User: What surface does this 92-residue minibinder cover on its target, a YbjN domain-containing protein from Oscillatoriales?

Target: MDLKFYSHSIFATLATTILSLIVVPEMSLATPVKTPLLQRESSQVNFRGQTPSATEAGAEYIVYMQDKNDQVRGLVYIQNSDIGACFQGNYQSATRQIENLTYAYPVMGDEEVKGWEMNVSNQSLDVEDYSHTFTANQISEGAQDWFNHCVELFN

Starting binder: EKIEIEARDNKGKDEGPESYIENAKLEKLDDETYELSFTPKKDAKKAFIRLYDKNNKLLALEWIPAKGKDKVSITFPNVKKVVKVEIILILA

Here is the predicted structure of the unmutated complex.
Amino acid sequence: MDLKFYSHSIFATLATTILSLIVVPEMSLATPVKTPLLQRESSQVNFRGQTPSATEAGAEYIVYMQDKNDQVRGLVYIQNSDIGACFQGNYQSATRQIENLTYAYPVMGDEEVKGWEMNVSNQSLDVEDYSHTFTANQISEGAQDWFNHCVELFN
Amino acid sequence: EKIEIEARDNKGKDEGPESYIENAKLEKLDDETYELSFTPKKDAKKAFIRLYDKNNKLLALEWIPAKGKDKVSITFPNVKKVVKVEIILILA
């Protein structure tokens, strides 16, 4: 976890010198860092699905963040199942495909995650397969947690 | 040598692999490359594939497009010792 590595942590960074004077801002009400992050414009979150409902069991969904260079990272999954994977790739607006995909999945051992492994894909994900668009607050809690891990894994 | 092939769909019923696919074959092309082919028996728009070794360790996964009941073929590079394939049809 932590790992900590290192270093930069110390951040000794000048930020610290900023005098904490800005400490007051942290008093904002319990806004969960994750939730606000998912809703901020700098972290545009796209949530799309196969069906009109955002949580239909057995339906396929995709949730991803896209940066200004069209790099994407996120989760593709089947609701109410263990079927899915984290991914990263590049969004091609002309074709609406996510290409250059790498999938990541947990390596299990003795009923617990031992780590993550990845495989490069020579396929693409067609955003048009997910014709229904939803807002980020409609992501189920399980999918939200999974998506957050996916974003961190490819950060 | 023995390859186990499981199949189901995303709708939750488990009626055995013969209800979902036919002519399934996993072919070893070289020491680290396999080719999977199968023909869906239900109209599918995608297939989700997982490959496992003898200890049920997940070796690779892939999402691939499908068109109805047309034959699907896909190559998995960089995998060794595959003994089980799981095919999940994502129905149209």

Expert: It covers several target strands and nearby loops, including a largely hydrophobic patch of Val76, Ile78, Ile83, Ala85, Tyr103 and Tyr105, with polar residues such as Glu60 and Asn119 around it. All structures and binding outcomes here are model predictions, and experiments might show otherwise.

User: What is the expected outcome of the binder mutations K46V and A60P together?

Expert: Probably much weaker binding, with no reliable pose. Lys46, on binder strand 4, forms a salt bridge with target Glu60 and a hydrogen bond to Tyr130, which valine cannot do. Proline may also distort strand 5, where binder Ala60 rests against target Asn119. Either could be responsible.

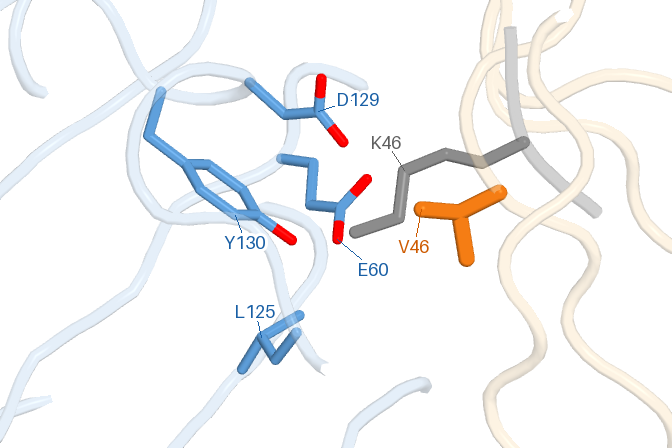
K46V near target Glu60, Asp129 and Tyr130, with the old side chain gray, the new one orange and target residues blue. Each close-up shows one of several predicted models, with close polar atoms joined by dashes; the text goes by what most predictions agree on, which may be fewer bonds.

User: Would L61T count as affinity-maturing?

Expert: No, predicted affinity erodes sharply. Leu61, on binder strand 5, nestles against target Ala85, Tyr103 and Tyr105 while its backbone hydrogen-bonds to Asn119. The candidate has no dependable pose, perhaps because threonine is too short and polar to fill that site.

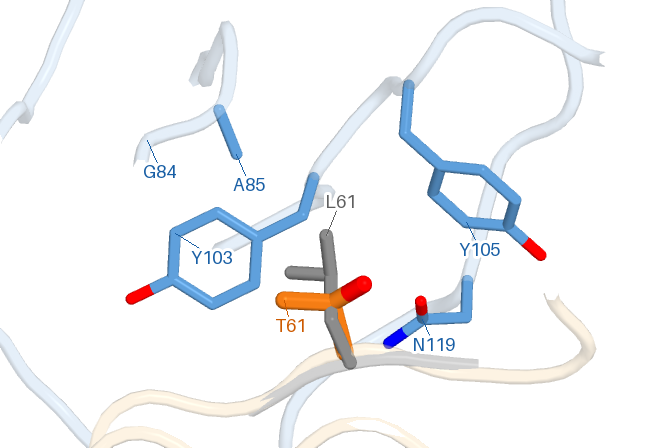
L61T laid onto the earlier pose, near target Ala85, Tyr103, Tyr105 and Asn119.

User: Are E62R and P65E likely to reinforce the interaction?

Expert: No, they are predicted to undermine it badly, leaving the placement uncertain. On binder strand 5, Glu62 hydrogen-bonds to target Ser121 and touches Gln123, which Pro65 only grazes. Reversing the charge at 62 may spoil that polar contact, but the two effects cannot be separated.

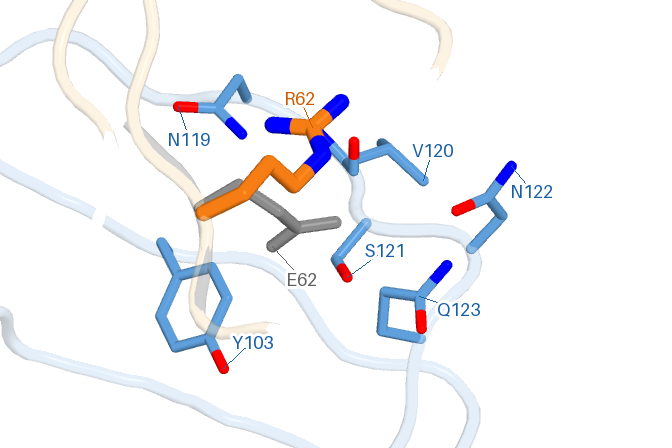
E62R laid onto the earlier pose, near target Ser121, Asn122 and Gln123.

User: Where does a candidate with L58F and P65L stand against the current lead?

Expert: Behind it in predicted binding. Binder loop residue Leu58 contacts target Tyr105, and phenylalanine reaches Glu117 too, while Leu65 loses proline's faint touch on target Gln123. The pose shifts: binder Arg50 gains a hydrogen bond to target Tyr105, but binder Leu59 loses its backbone bond there, and contacts with target Gln50 and Gln123 slip.

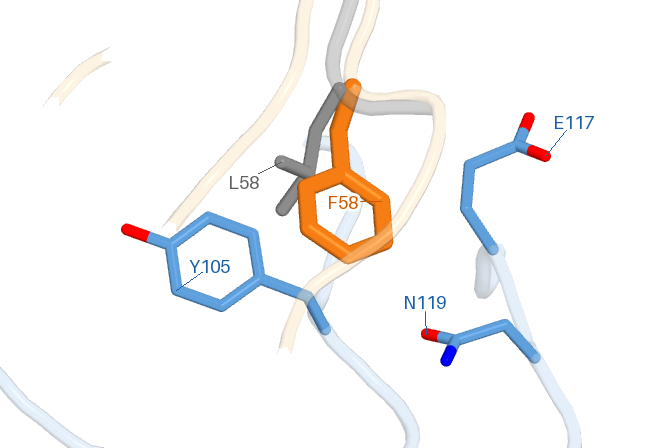
L58F near target Tyr105, Glu117 and Asn119, with the old binder laid onto the new pose.

User: What should I expect from K45P with W63T?

Expert: Probably greatly diminished binding, without a trustworthy pose. Binder Trp63, on strand 5, spreads across target Glu60, Val76, Ile78 and Tyr103, far more surface than threonine can cover. Proline also replaces binder Lys45, which leans on target Gln50, and could disturb strand 4.

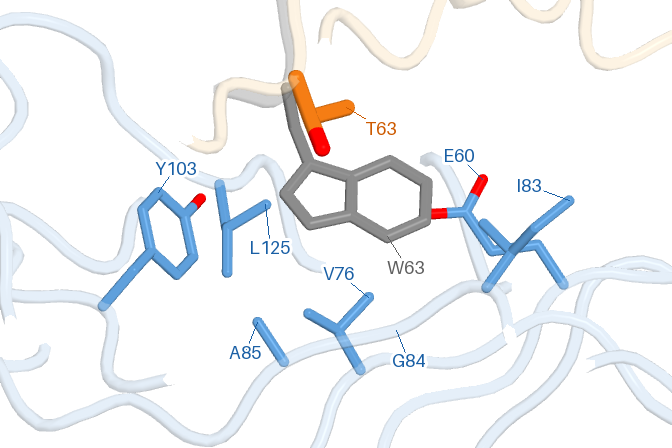
W63T laid onto the earlier pose, near target Glu60, Val76 and Tyr103.

User: Does L58F with E86D mature affinity?

Expert: Yes, according to the prediction, and this candidate becomes the current lead. Binder Phe58 again lies against target Tyr105 and Glu117. Binder Arg50 gains packing and a hydrogen bond with that tyrosine, and Trp63 reaches target Tyr77, though binder Leu59 loses its backbone bond. Position 86, on strand 7, has no persistent contact with either side chain. The broad aromatic ring plausibly helps, but neither mutation appears alone.

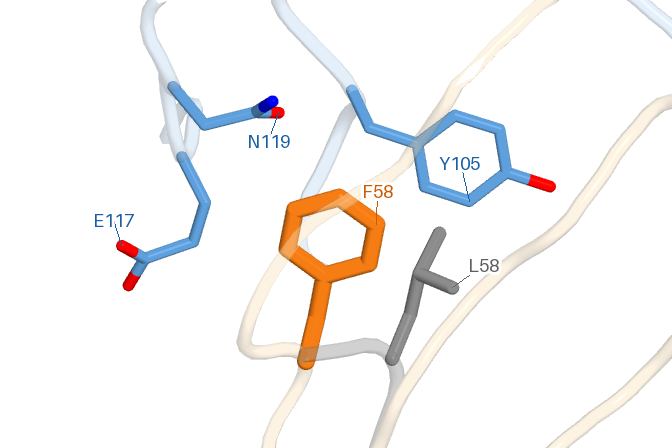
L58F near target Tyr105, Glu117 and Asn119.

User: Is L61Y likely to strengthen the interaction?

Expert: No, it is expected to weaken it severely, and no convincing pose emerges. Tyrosine is bulkier than binder Leu61 and adds a hydroxyl, so it may not fit among target Ala85, Tyr103 and Tyr105.

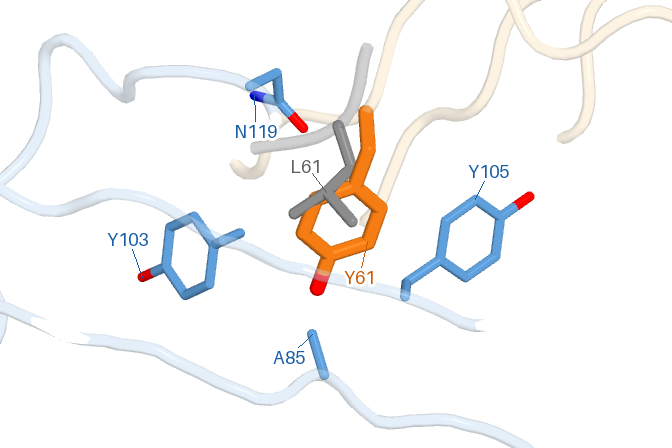
L61Y near target Ala85, Tyr103, Tyr105 and Asn119.

User: How does L61A compare with the current lead?

Expert: It falls far behind in predicted binding, also with no settled pose. Alanine probably leaves a gap where binder Leu61 meets target Ala85 and the tyrosines. Together with threonine and tyrosine, this suggests that the site selects for size and shape as well as hydrophobicity.

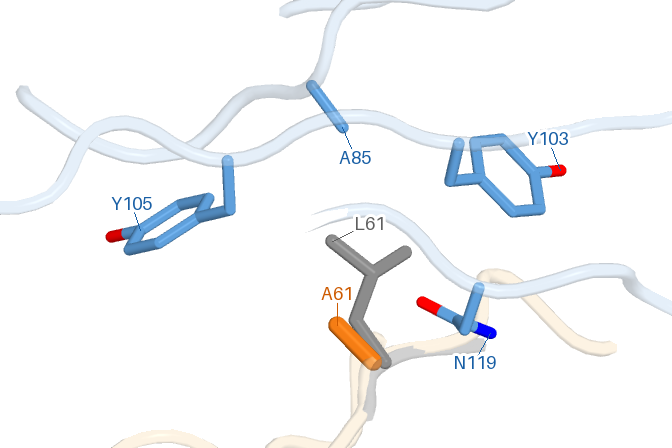
L61A laid onto the earlier pose, near target Ala85, Tyr103, Tyr105 and Asn119.

User: What is the expected effect of P17V?

Expert: Probably about the same binding, so the current lead stays. Neither proline nor valine at this binder loop position holds a lasting contact with the target.

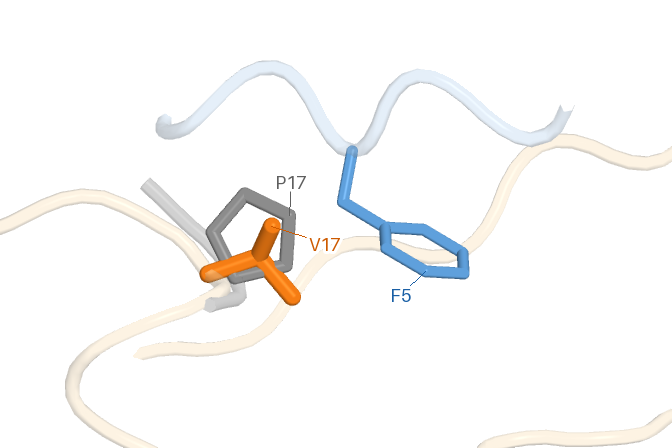
P17V and target Phe5, with the old binder laid onto the new pose.

User: Would I64V with I90L be affinity-maturing?

Expert: No, modelled affinity drops steeply. On binder strand 5, the shorter Val64 gives up isoleucine's contact with target Gln123. On strand 7, Leu90 keeps the contact with target Ile78 and adds Glu60. New hydrogen bonds form to target Asn122, but binder Trp63 loses its hydrogen bond to target Glu60 and its packing against Tyr77 and Ile83. These modest swaps may together unseat the tryptophan.

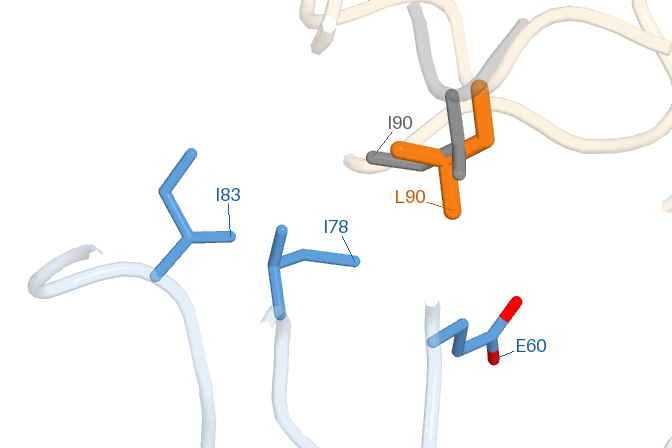
I90L near target Glu60, Ile78 and Ile83.

User: Is K11L likely to reinforce binding?

Expert: Yes, binding is predicted to improve, and this is now the current lead. In a binder loop, Lys11 makes no regular contact, and leucine just brushes target Gly58. So small a change in contacts does not explain the gain.

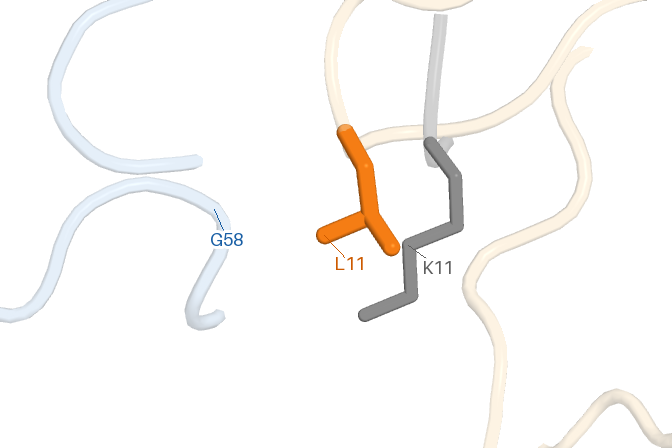
K11L near target Gly58.

User: Where does K45R stand?

Expert: Far ahead in predicted binding, so it takes over as the current lead. Binder Lys45 touches and hydrogen-bonds to target Gln50. Arginine keeps the packing and trades that bond for a salt bridge with target Glu60 and a hydrogen bond to the backbone of Asp129. Its longer reach and broad guanidinium group seem well suited to this acidic edge. Binder Trp63 also gains contact with target Tyr103, while binder Glu62 loses its touch on target Gln123.

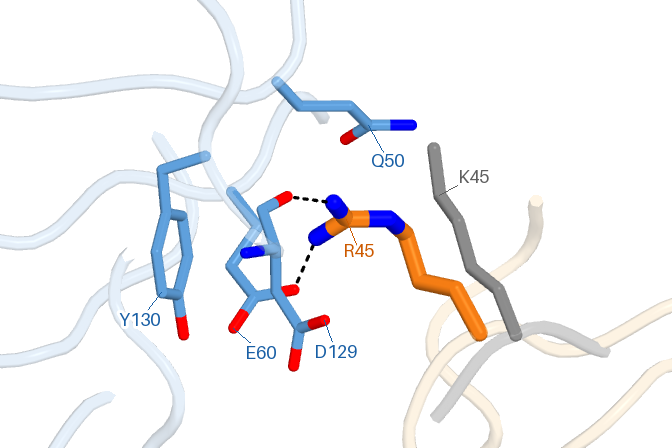
K45R near target Gln50, Glu60, Asp129 and Tyr130.

User: What outcome is expected for E62K?

Expert: Probably far poorer binding, with no credible pose. Lysine removes the carboxylate through which binder Glu62 can accept a hydrogen bond from target Ser121. As a lone mutation, it suggests that charge reversal here could account for the earlier E62R result too.

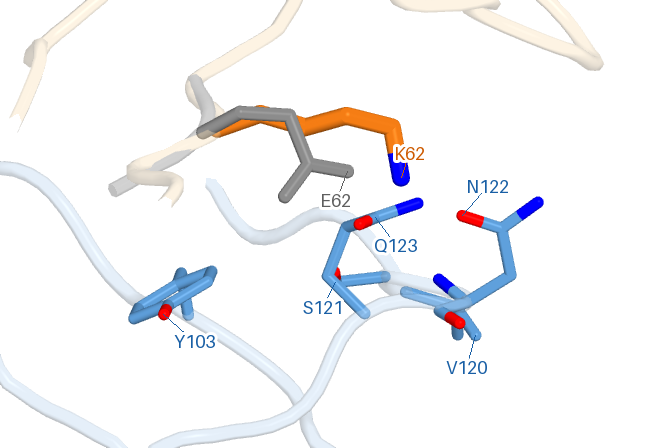
E62K laid onto the earlier pose, near target Ser121, Asn122 and Gln123.

User: Does F58M mature affinity?

Expert: No, computed affinity falls a long way. Binder Met58 still touches target Tyr105 but loses phenylalanine's contact with Glu117, and the pose moves. Binder residues 58 and 59 gain backbone hydrogen bonds to that tyrosine, while Phe48 and Arg50 lose interactions with it and Asn10 leaves target Ile78. A rigid ring may hold the arrangement better than a flexible chain.

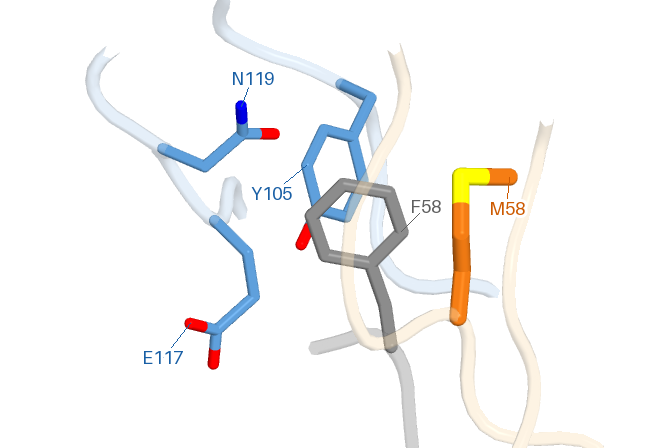
F58M near target Tyr105, Glu117 and Asn119.

User: Is N10E likely to reinforce the interaction?

Expert: No, the prediction has it heavily undermined. Binder loop residue Asn10 hydrogen-bonds to the backbone of target Gly58 and touches Ile78. Glutamate keeps only the packing, possibly because it lacks asparagine's hydrogen-bond donor.

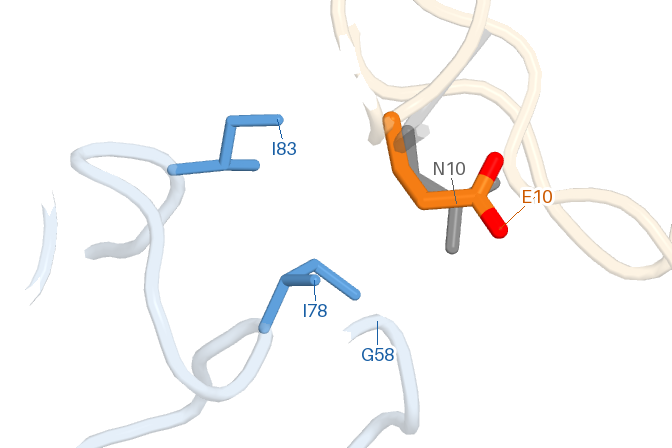
N10E near target Gly58, Ile78 and Ile83.

User: How does R50N with E62Y compare with the current lead?

Expert: It trails by a wide margin in predicted binding, and its placement is unresolved. Asparagine is probably too short to reproduce the packing and hydrogen bond of binder Arg50, on strand 4, with target Tyr105. Tyrosine at 62 removes the carboxylate facing target Ser121. Either loss could matter.

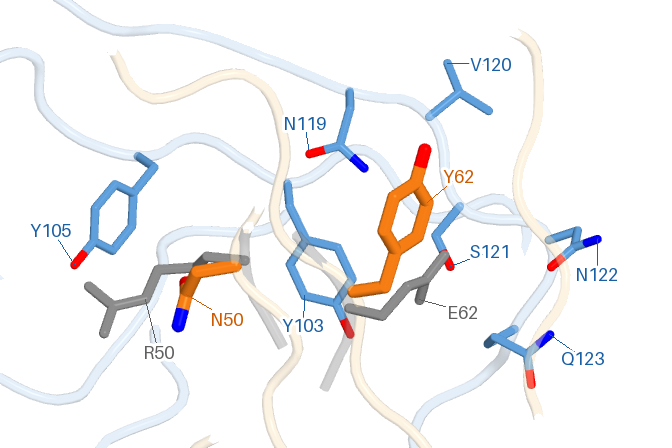
R50N and E62Y laid onto the earlier pose, near target Tyr105, Ser121 and Gln123.

User: Which design is best overall, and what does this target want?

Expert: The best carries K11L, K45R, L58F and E86D. It is predicted to bind far better than the starting design, with a confidently modelled interface.

Final binder: EKIEIEARDNLGKDEGPESYIENAKLEKLDDETYELSFTPKKDARKAFIRLYDKNNKFLALEWIPAKGKDKVSITFPNVKKVVKVDIILILA

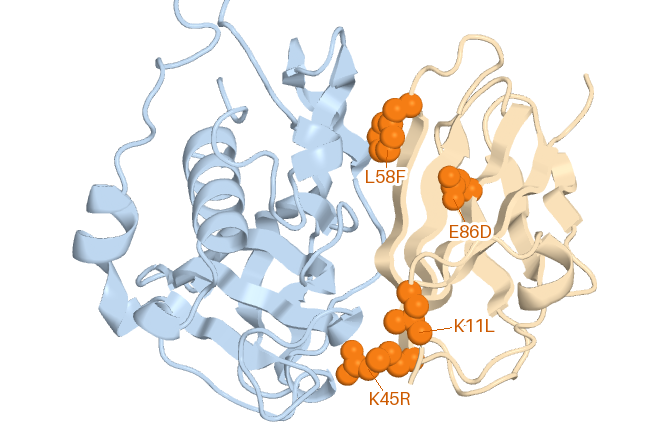
The final complex, with the target pale blue, the binder pale orange and side chains that differ from the start as orange spheres.

The predictions favor a closely fitted hydrophobic center: binder Leu61 against target Ala85, Tyr103 and Tyr105, with binder Trp63 spanning the patch around target Val76, Ile78 and Ile83. Beside it, they favor an aromatic ring at binder position 58, with Phe48 and Arg50 also gathered around target Tyr105.

At the edges, they favor positive side chains, binder Arg45 and Lys46, facing target Glu60 and Asp129. Binder Glu62 suits target Ser121, and binder Asn10 suits the backbone of target Gly58. Leucine at binder position 11 is favored for unclear reasons.

They disfavor shrinking or enlarging binder Leu61, lysine at 62, glutamate at 10 and methionine at 58. Prolines at binder positions 45 and 60, a small residue at 63 and changes to Ile64 and Ile90 also look risky, though that evidence comes only from paired mutations.